# Designing a minibinder for a Nitratireductor RelE/ParE family toxin

The target is a RelE/ParE family toxin from a type II toxin-antitoxin system of Nitratireductor. The binding site combines the edge of its N-terminal strand with a neighboring helix rich in basic residues and a partly hydrophobic surface nearby.

Target sequence: MALKVKFESADEFKLAWADYGLSEDALSLLKRNIARNPVIGKASKNDPQIRRCRFRQHVVAYTVLDTNLDKGEVVIWLLNVTPAQEPQSALGRWSRRALAGAAWVMRFRRGDLPGDDDDE

Starting binder, 71 residues: NRYYEDGIDVDNLSPEELLAIAEGLLESIPPERAEAARRAVELALANRDDPEAFERYYRDFLAAVGEAVRQ

Predicted starting complex, target first:
């Protein structure tokens, strides 16, 4: 069976992608990775429609569920991209998470999807 | 009134891969809205050796997930 996987990109995603200097070739690779397995990202605890997956040195937030999900089509919204947490010593990991957490709180939380995002 | 970019056709997905995707999609919808989607994926699983029947039930599953999201 074949799936047709369509992508939309939020304005915040496009701006962040460009700000991080990520290329169009990198974006094509991300899209192919997600299209092959739309549930590859981990579902958010408080809003399971939102998934997060690691891509190189970043984390991509996306949703795989949309009001246009229909016969043989899957629609994916690319919502935001933020820096991945870099491993340091085990002691430093939590303080880095606390400092980075607010930077990726997405405008889509306020615009398109219900629920509160989870900092786990 | 959303506009979509050109799609990617993902060919050669096995029933196992499609059923794994379906399990993930079910995780993403409220359980109280998931009954029709669960029934459809169970029918797809029961027919995984019949490609035409599997595809029909999997498409019913996707439609049921879409309806659950729109509620």
């Amino acid at each position: 069976m074949a799936l047709k996987v369509k992508f939309e990109s939020a304005d915040e995603f496009k701006l962040a992608w460009a700000d991080y200097g990520l290329s169009e070739d990198a974006l094509s690779l991300l899209k192919r990775n997600i299209a092959r397995n739309p549930v590859i990202g981990k579902a958010s605890k408080n809003d399971p429609q939102i998934r997060r997956c690691r891509f190189r040195q970043h984390v991509v937030a996306y949703t795989v569920l949309d009001t246009n999900l229909d016969k043989g089509e899957v629609v994916i919204w690319l919502l935001n991209v933020t820096p991945a947490q870099e491993p340091q010593s085990a002691l430093g990991r939590w303080s880095r998470r606390a400092l980075a957490g607010a930077a990726w709180v997405m405008r889509f939380r306020r615009g398109d999807l219900p629920g509160d995002d989870d900092d786990e | 009134n959303r506009y979509y970019e050109d799609g990617i056709d993902v060919d050669n997905l096995s029933p196992e891969e499609l059923l794994a995707i379906a399990e993930g999609l079910l995780e993403s919808i409220p359980p109280e809205r998931a009954e029709a989607a669960r029934r459809a994926v169970e029918l797809a699983l029961a027919n995984r050796d019949d490609p035409e029947a599997f595809e029909r039930y999997y498409r019913d599953f996707l439609a049921a997930v879409g309806e659950a999201v729109r509620q």

The starting binder lays a loop and a short strand along target L3 and V5, next to target K31, R32, A35 and R36. Its first helix runs past target P38, V39, R51 and V64, and its third helix reaches target M1, L69 and G72. All structures and binding outcomes here are computer predictions, and none is measured. Mutations are always in the binder, and each step is compared with the best design so far.

Step 1. R2Y and R59W replace two arginines with aromatic residues. Binder R2, in the N-terminal loop, has no stable contact with the target, while R59, in the third helix, rests against target M1. The pair is predicted to be highly detrimental to binding. The variant has no reliable bound position, so there are no new contacts to examine and neither mutation can be singled out. The starting design stays.

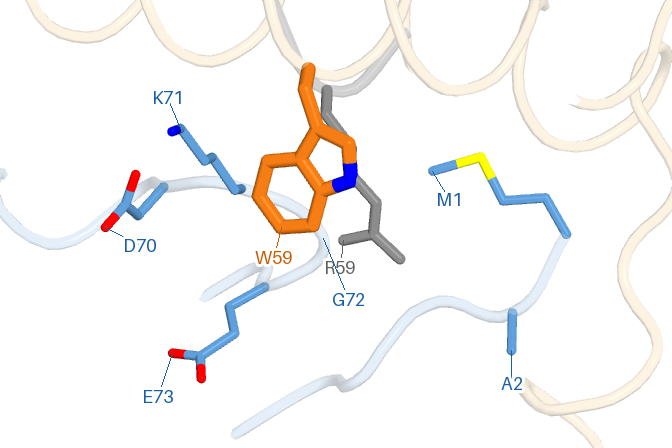
R59W near target M1, A2 and G72, with the variant laid onto the earlier pose; the old side chain is gray, the new one orange and the target's residues blue. Each close-up shows one of several predicted models, with close polar atoms joined by dashes; some don't hold up in repeat predictions, and the text doesn't count them.

Step 2. D9E lengthens an acidic strand residue that only grazes target L3 and K4. G24N adds a side chain in the first helix, where the glycine backbone hydrogen-bonds to target R51. The computed verdict is that binding worsens, and the model cannot place the variant with confidence. Asparagine may crowd the close approach that glycine allows, but D9E could equally be responsible.

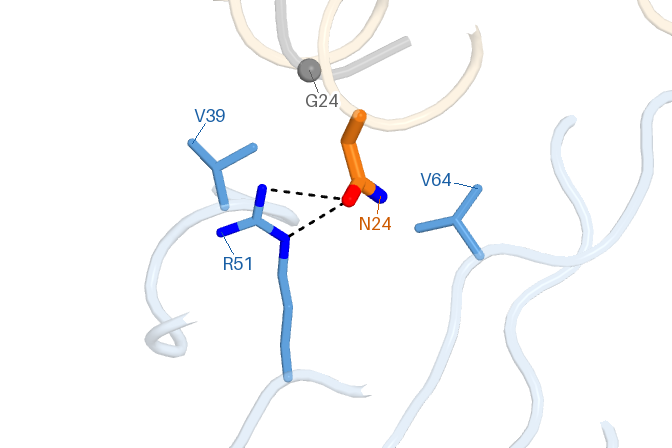
G24N with target V39, R51 and V64.

Step 3. R2M is made alone, removing the charge from a loop residue with no lasting target contact. The predicted interaction loses a great deal of strength against the starting design, and no dependable pose emerges. The contacts do not explain this. The result does suggest that losing binder R2 could have been enough to cause the decline in step 1.

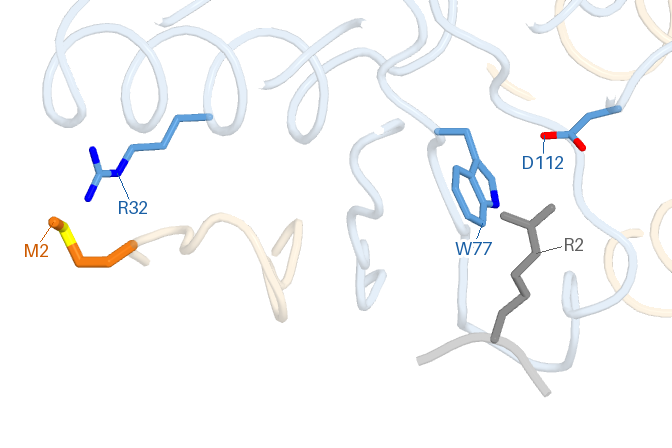
R2M with target R32, W77 and D112, the variant overlaid on the earlier pose.

Step 4. R2I and R59L put aliphatic side chains at the free loop position and at the helix position that leans on target M1. The variant is expected to bind much less strongly, and its placement is uncertain. Tyrosine, methionine and isoleucine at binder position 2 have now all accompanied a large drop, so little can be concluded about position 59 itself.

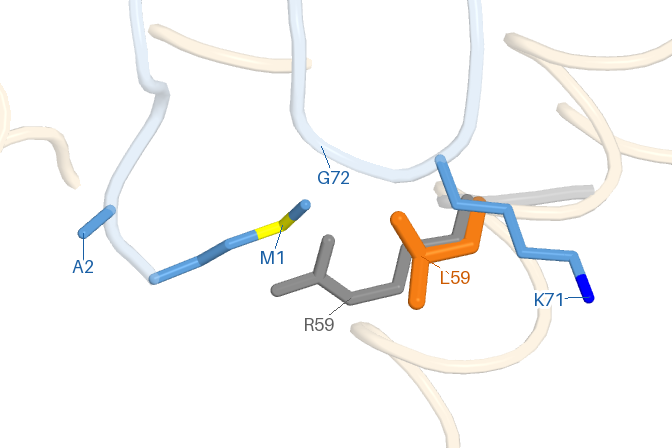
R59L with target M1, A2, K71 and G72, the variant laid onto the earlier pose.

Step 5. I8V and E17D each shorten a side chain by one carbon. Binder I8 pairs its backbone with target V5 and nestles among target F7, K31, R32 and A35, while E17 forms a salt bridge from the first helix to target R36. Think of the pair as a large predicted downgrade to binding. No trustworthy complex results. Shorter side chains could underfill the patch and stretch the salt bridge, though the two effects cannot be separated here.

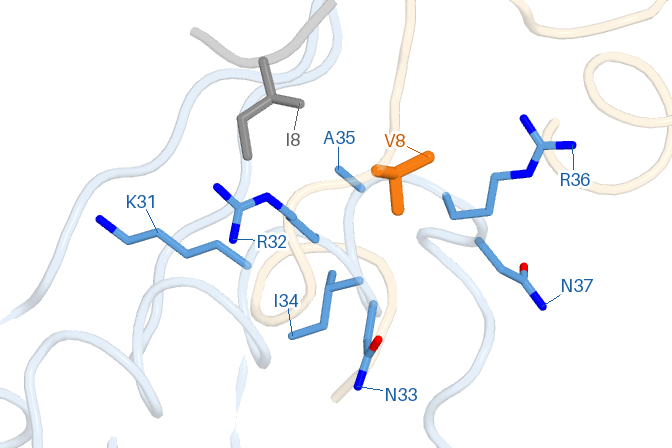
I8V with target K31, R32, A35 and R36, the variant superposed on the earlier pose.

Step 6. I8E puts a carboxylate in place of the isoleucine that sits against target F7, K31, R32 and A35. Relative to the starting design, it is likely to be very detrimental to binding in the model, which finds no settled pose. Despite the basic residues around it, this patch probably favors a nonpolar group that can cover the ring of target F7 and the hydrocarbon stems of the lysine and arginine.

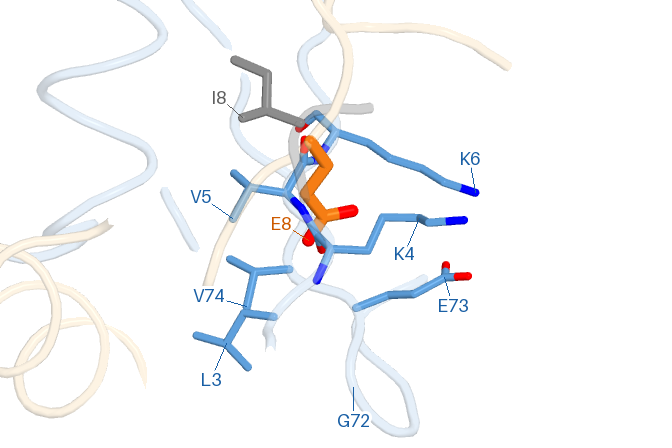
I8E with target L3, K4, V5 and K6, the variant laid onto the earlier pose.

Step 7. E5Y replaces the loop glutamate that forms a salt bridge with target K31. The predicted verdict on binding is much worse, with no clear docking position. Tyrosine cannot supply the charge pairing, which may help hold the binder's N-terminal loop against the target helix in this design.

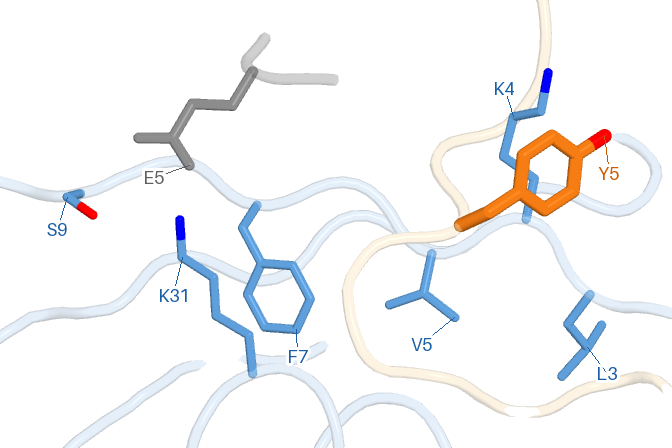
E5Y with target V5, F7 and K31, the variant overlaid on the earlier pose.

Step 8. L18M changes a first-helix leucine that lies against target M1 and L3. The modelled interaction loses strength sharply, and the variant cannot be positioned reliably. Methionine is also hydrophobic, but it is unbranched and more flexible, so it may support the start of the target strand less firmly.

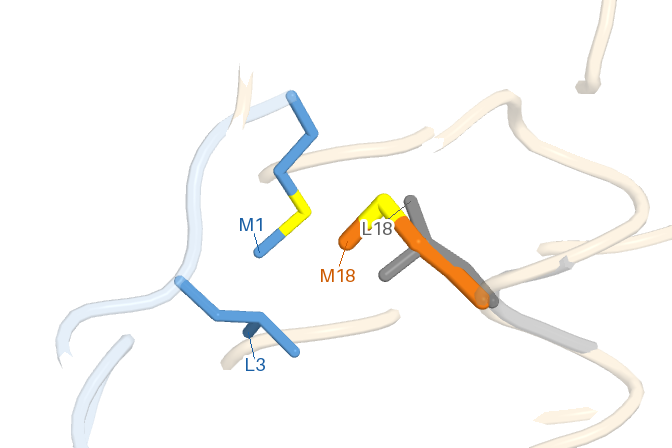
L18M with target M1 and L3, the variant laid onto the earlier pose.

Step 9. E55Q neutralizes a third-helix glutamate that touches target M1, while keeping nearly the same shape. The variant is predicted to bind far less strongly, and no convincing pose appears. The charge seems to matter, although binder E55 makes no salt bridge with the target that would explain why.

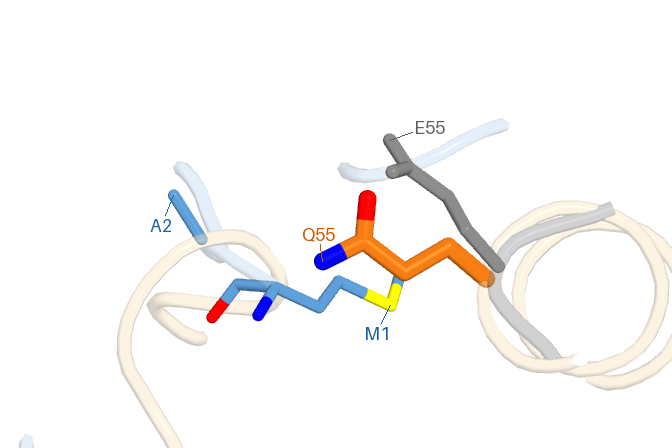
E55Q with target M1 and A2, the variant superposed on the earlier pose.

Step 10. R70L replaces an arginine near the binder's C terminus that just brushes target T67. Think of it as a major downgrade to computed binding, again without a well-defined complex. So marginal a contact does not account for the loss. The starting pose may simply be fragile, in which case these large drops say only a limited amount about each individual position.

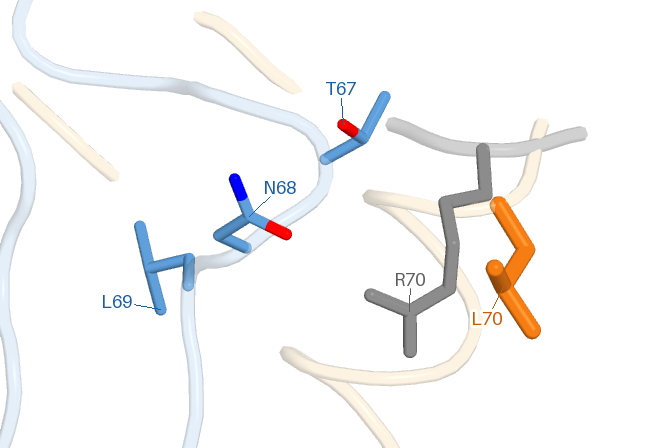
R70L with target T67, N68 and L69, the variant laid onto the earlier pose.

Step 11. L62I moves the branch point of a third-helix side chain that packs against target L69 and G72. It is predicted to be strongly detrimental to binding, and the model settles on no firm arrangement. Isoleucine branches next to the backbone and is less comfortable in a helix than leucine, which may disturb the local fit. The starting design is still the best design so far.

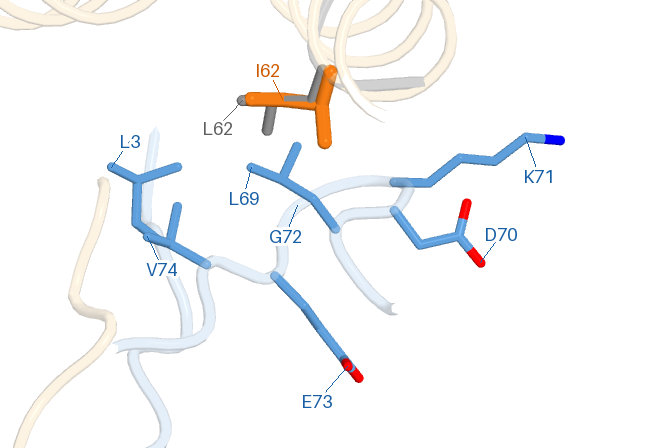
L62I with target L69, G72 and V74, the variant overlaid on the earlier pose.

Step 12. D9Y and L13R both alter the binder's strand. Binder D9 only skims target L3 and K4, while L13 packs against target L3 and R36. The computed verdict is greatly improved binding, and both mutations are carried forward. Binder Y9 takes over the role that I8 had, pairing its backbone with target V5 and lying against target F7, K31, R32 and A35. Binder R13 pairs its backbone with target M1, hydrogen-bonds to the backbones of target A35 and R36, and packs along R36. The strand has in effect shifted by one residue: binder D11 now pairs with target L3, and both V10 and D11 give up their contacts with target R36. Binder R70 also comes to rest against target R110, despite their like charges. The gain probably reflects a better-anchored strand with an aromatic ring over the F7 patch, but this step cannot divide the credit between the mutations.

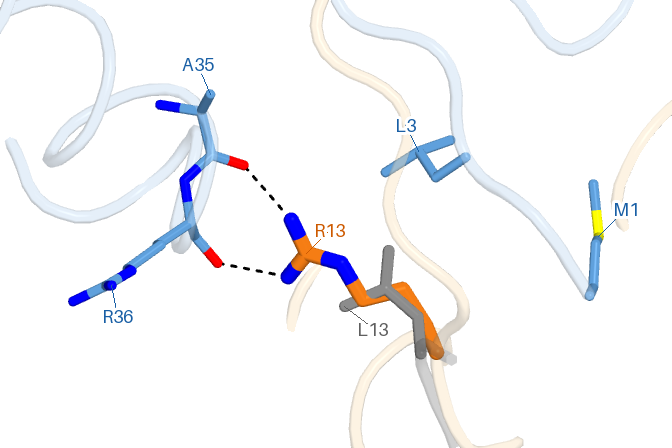
L13R with target M1, L3, A35 and R36, the old binder laid onto the new pose.

Step 13. Y9Q replaces the tyrosine that pairs with target V5 and covers target F7, K31, R32 and A35. The predicted interaction loses strength against the best design so far. Binder Q9 touches only target K4, and the backbone pairing at this position disappears; new packing of binder L62 and V65 on target L69 does not make up for it. Because R13 is still present, this isolates a contribution from Y9. Its broad ring probably seats the strand in a way that a flexible polar side chain cannot, so the tyrosine stays.

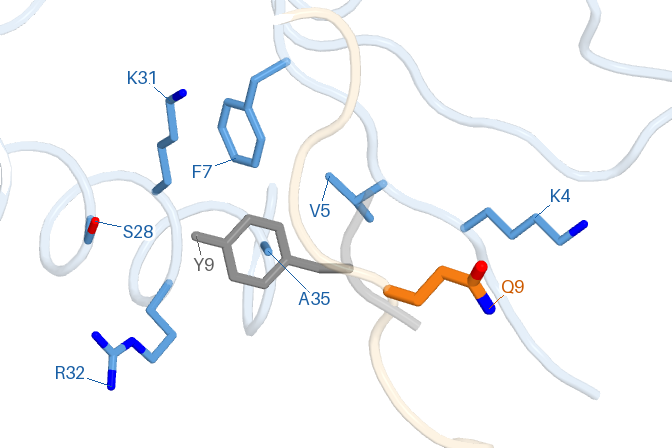
Y9Q with target K4, V5, F7, K31, R32 and A35.

Step 14. I8V is made alone, in a design where binder I8 now leans on target K6. The variant is expected to bind about as strongly, and the mutation is not kept. Binder V8 makes only glancing contact with target K4 and V5. With Y9 occupying the F7 patch, position 8 appears to have become peripheral. This does not clear I8V of a part in step 5, where the isoleucine had a different job.

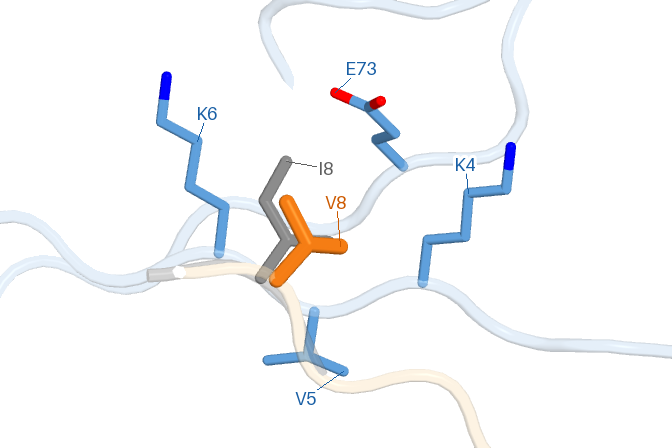
I8V with target K4, V5, K6 and E73.

Step 15. S28K and L62V alter two helices. Binder S28 hydrogen-bonds to the backbone of target P48 and to target R51, while L62 packs against target G72. Think of the pair as a steep downgrade to predicted binding, leaving no credible pose. Lysine removes a compact hydrogen-bonding group and brings positive charge toward target R51, and valine is shorter than leucine and less suited to a helix. Either or both could be responsible.

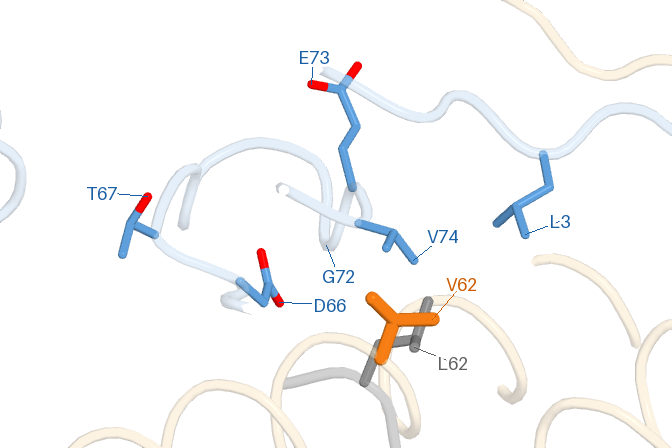
L62V with target T67, G72 and V74.

Step 16. L62I is now made in the design carrying Y9 and R13, where the leucine touches target G72. It is predicted to be detrimental to binding, though less so than in step 11, and is dropped. Binder I62 packs against target T67 and V74 and makes a backbone hydrogen bond to T67. Elsewhere, binder D11 gains contact with target A2, while L18 loses its packing on target L3. Every variant with a side chain branched next to the backbone at position 62 has fared worse, which suggests that leucine's shape suits this helix better.

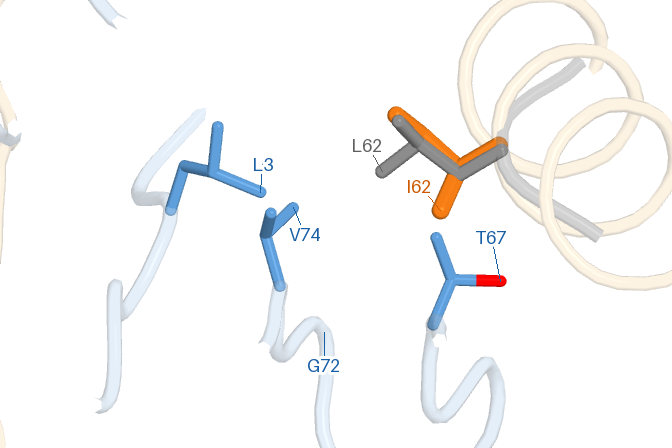
L62I with target L3, T67, G72 and V74.

Step 17. D11V replaces the strand aspartate whose backbone pairs with target L3. The modelled verdict is improved binding, and the mutation is carried forward. Binder V11 keeps that pairing and adds packing against target A35 and R36, much as V10 did before the strand shifted. Valine favors strand geometry, and its nonpolar side chain probably suits the methyl group of A35 and the stem of R36 better than a carboxylate does.

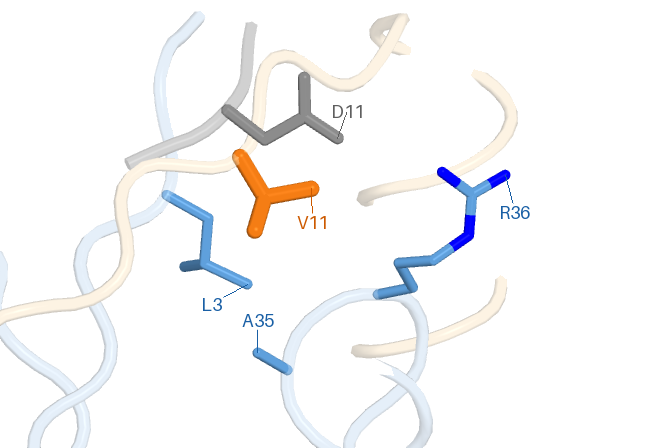
D11V with target L3, A35 and R36.

Step 18. E55I puts a hydrophobic side chain in place of the glutamate that rests on target M1. The computed interaction loses strength against the best design so far, so the glutamate stays. Binder I55 still packs on target M1, and binder R2 gains contact with target R36, so the contacts offer no clear explanation. Both E55Q and E55I remove a negative charge, which may matter to the binder's own structure or to its approach to a basic surface.

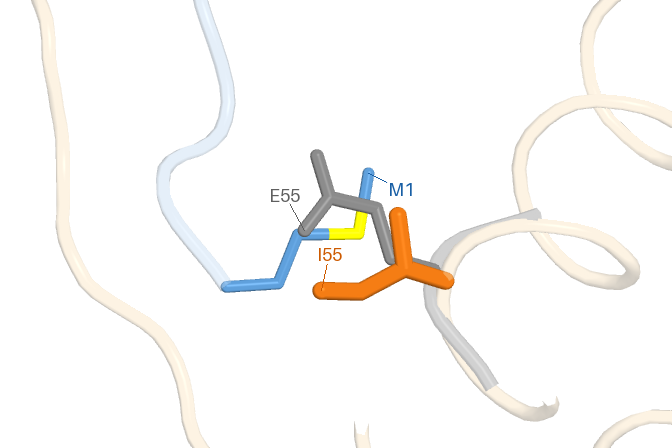
E55I with target M1.

The best design overall is the one from step 17, which carries D9Y, D11V and L13R. It is predicted to bind far better than the starting design, and its interface is modelled with confidence.

Final binder: NRYYEDGIYVVNRSPEELLAIAEGLLESIPPERAEAARRAVELALANRDDPEAFERYYRDFLAAVGEAVRQ

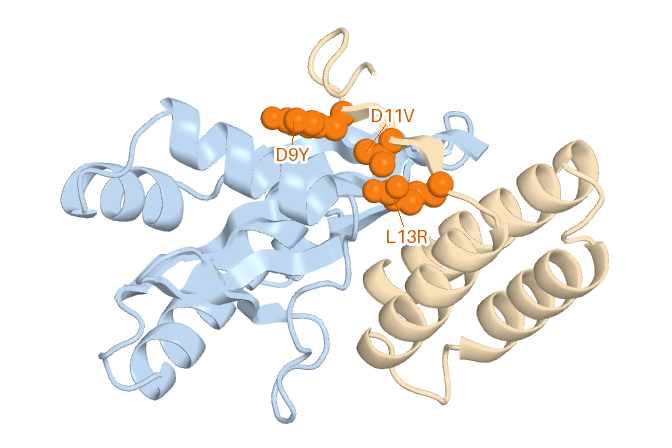
The whole final complex, with the target in pale blue, the binder in pale orange and the side chains that differ from the start as orange spheres.

The predictions favor, above all, a binder strand whose positions 9, 11 and 13 pair with the backbones of target V5, L3 and M1. Position 9 does best with tyrosine against target F7, K31 and A35, and position 11 with valine against target A35 and R36. Arginine at position 13 hydrogen-bonds to the backbone of target R36 despite the shared charge, though its own contribution is never isolated. Once Y9 is in place, position 8 accepts isoleucine or valine.

Around the strand, the favored design keeps hydrophobic binder L18 on target M1, I21 on target P38, L25 on target V39 and V64, and L62 on target T67 and V74. Binder E55 and Y58 also flank target M1, the small G24 and S28 hydrogen-bond to target R51, and R70 forms a salt bridge with target D66. Of these, I21, L25 and Y58 are untested, and G24 and S28 are changed only alongside other mutations.

The predictions argue against glutamate or glutamine at the position facing the F7 patch, against neutralizing binder E55, and against isoleucine at position 62. Replacing binder R2, E5, L18 or R70 also calls for caution, although that evidence comes only from the seemingly fragile starting design. Basic as this site is, the predicted gains come with backbone pairing and nonpolar packing along the stems of its lysine and arginine side chains, and both involve giving up an aspartate.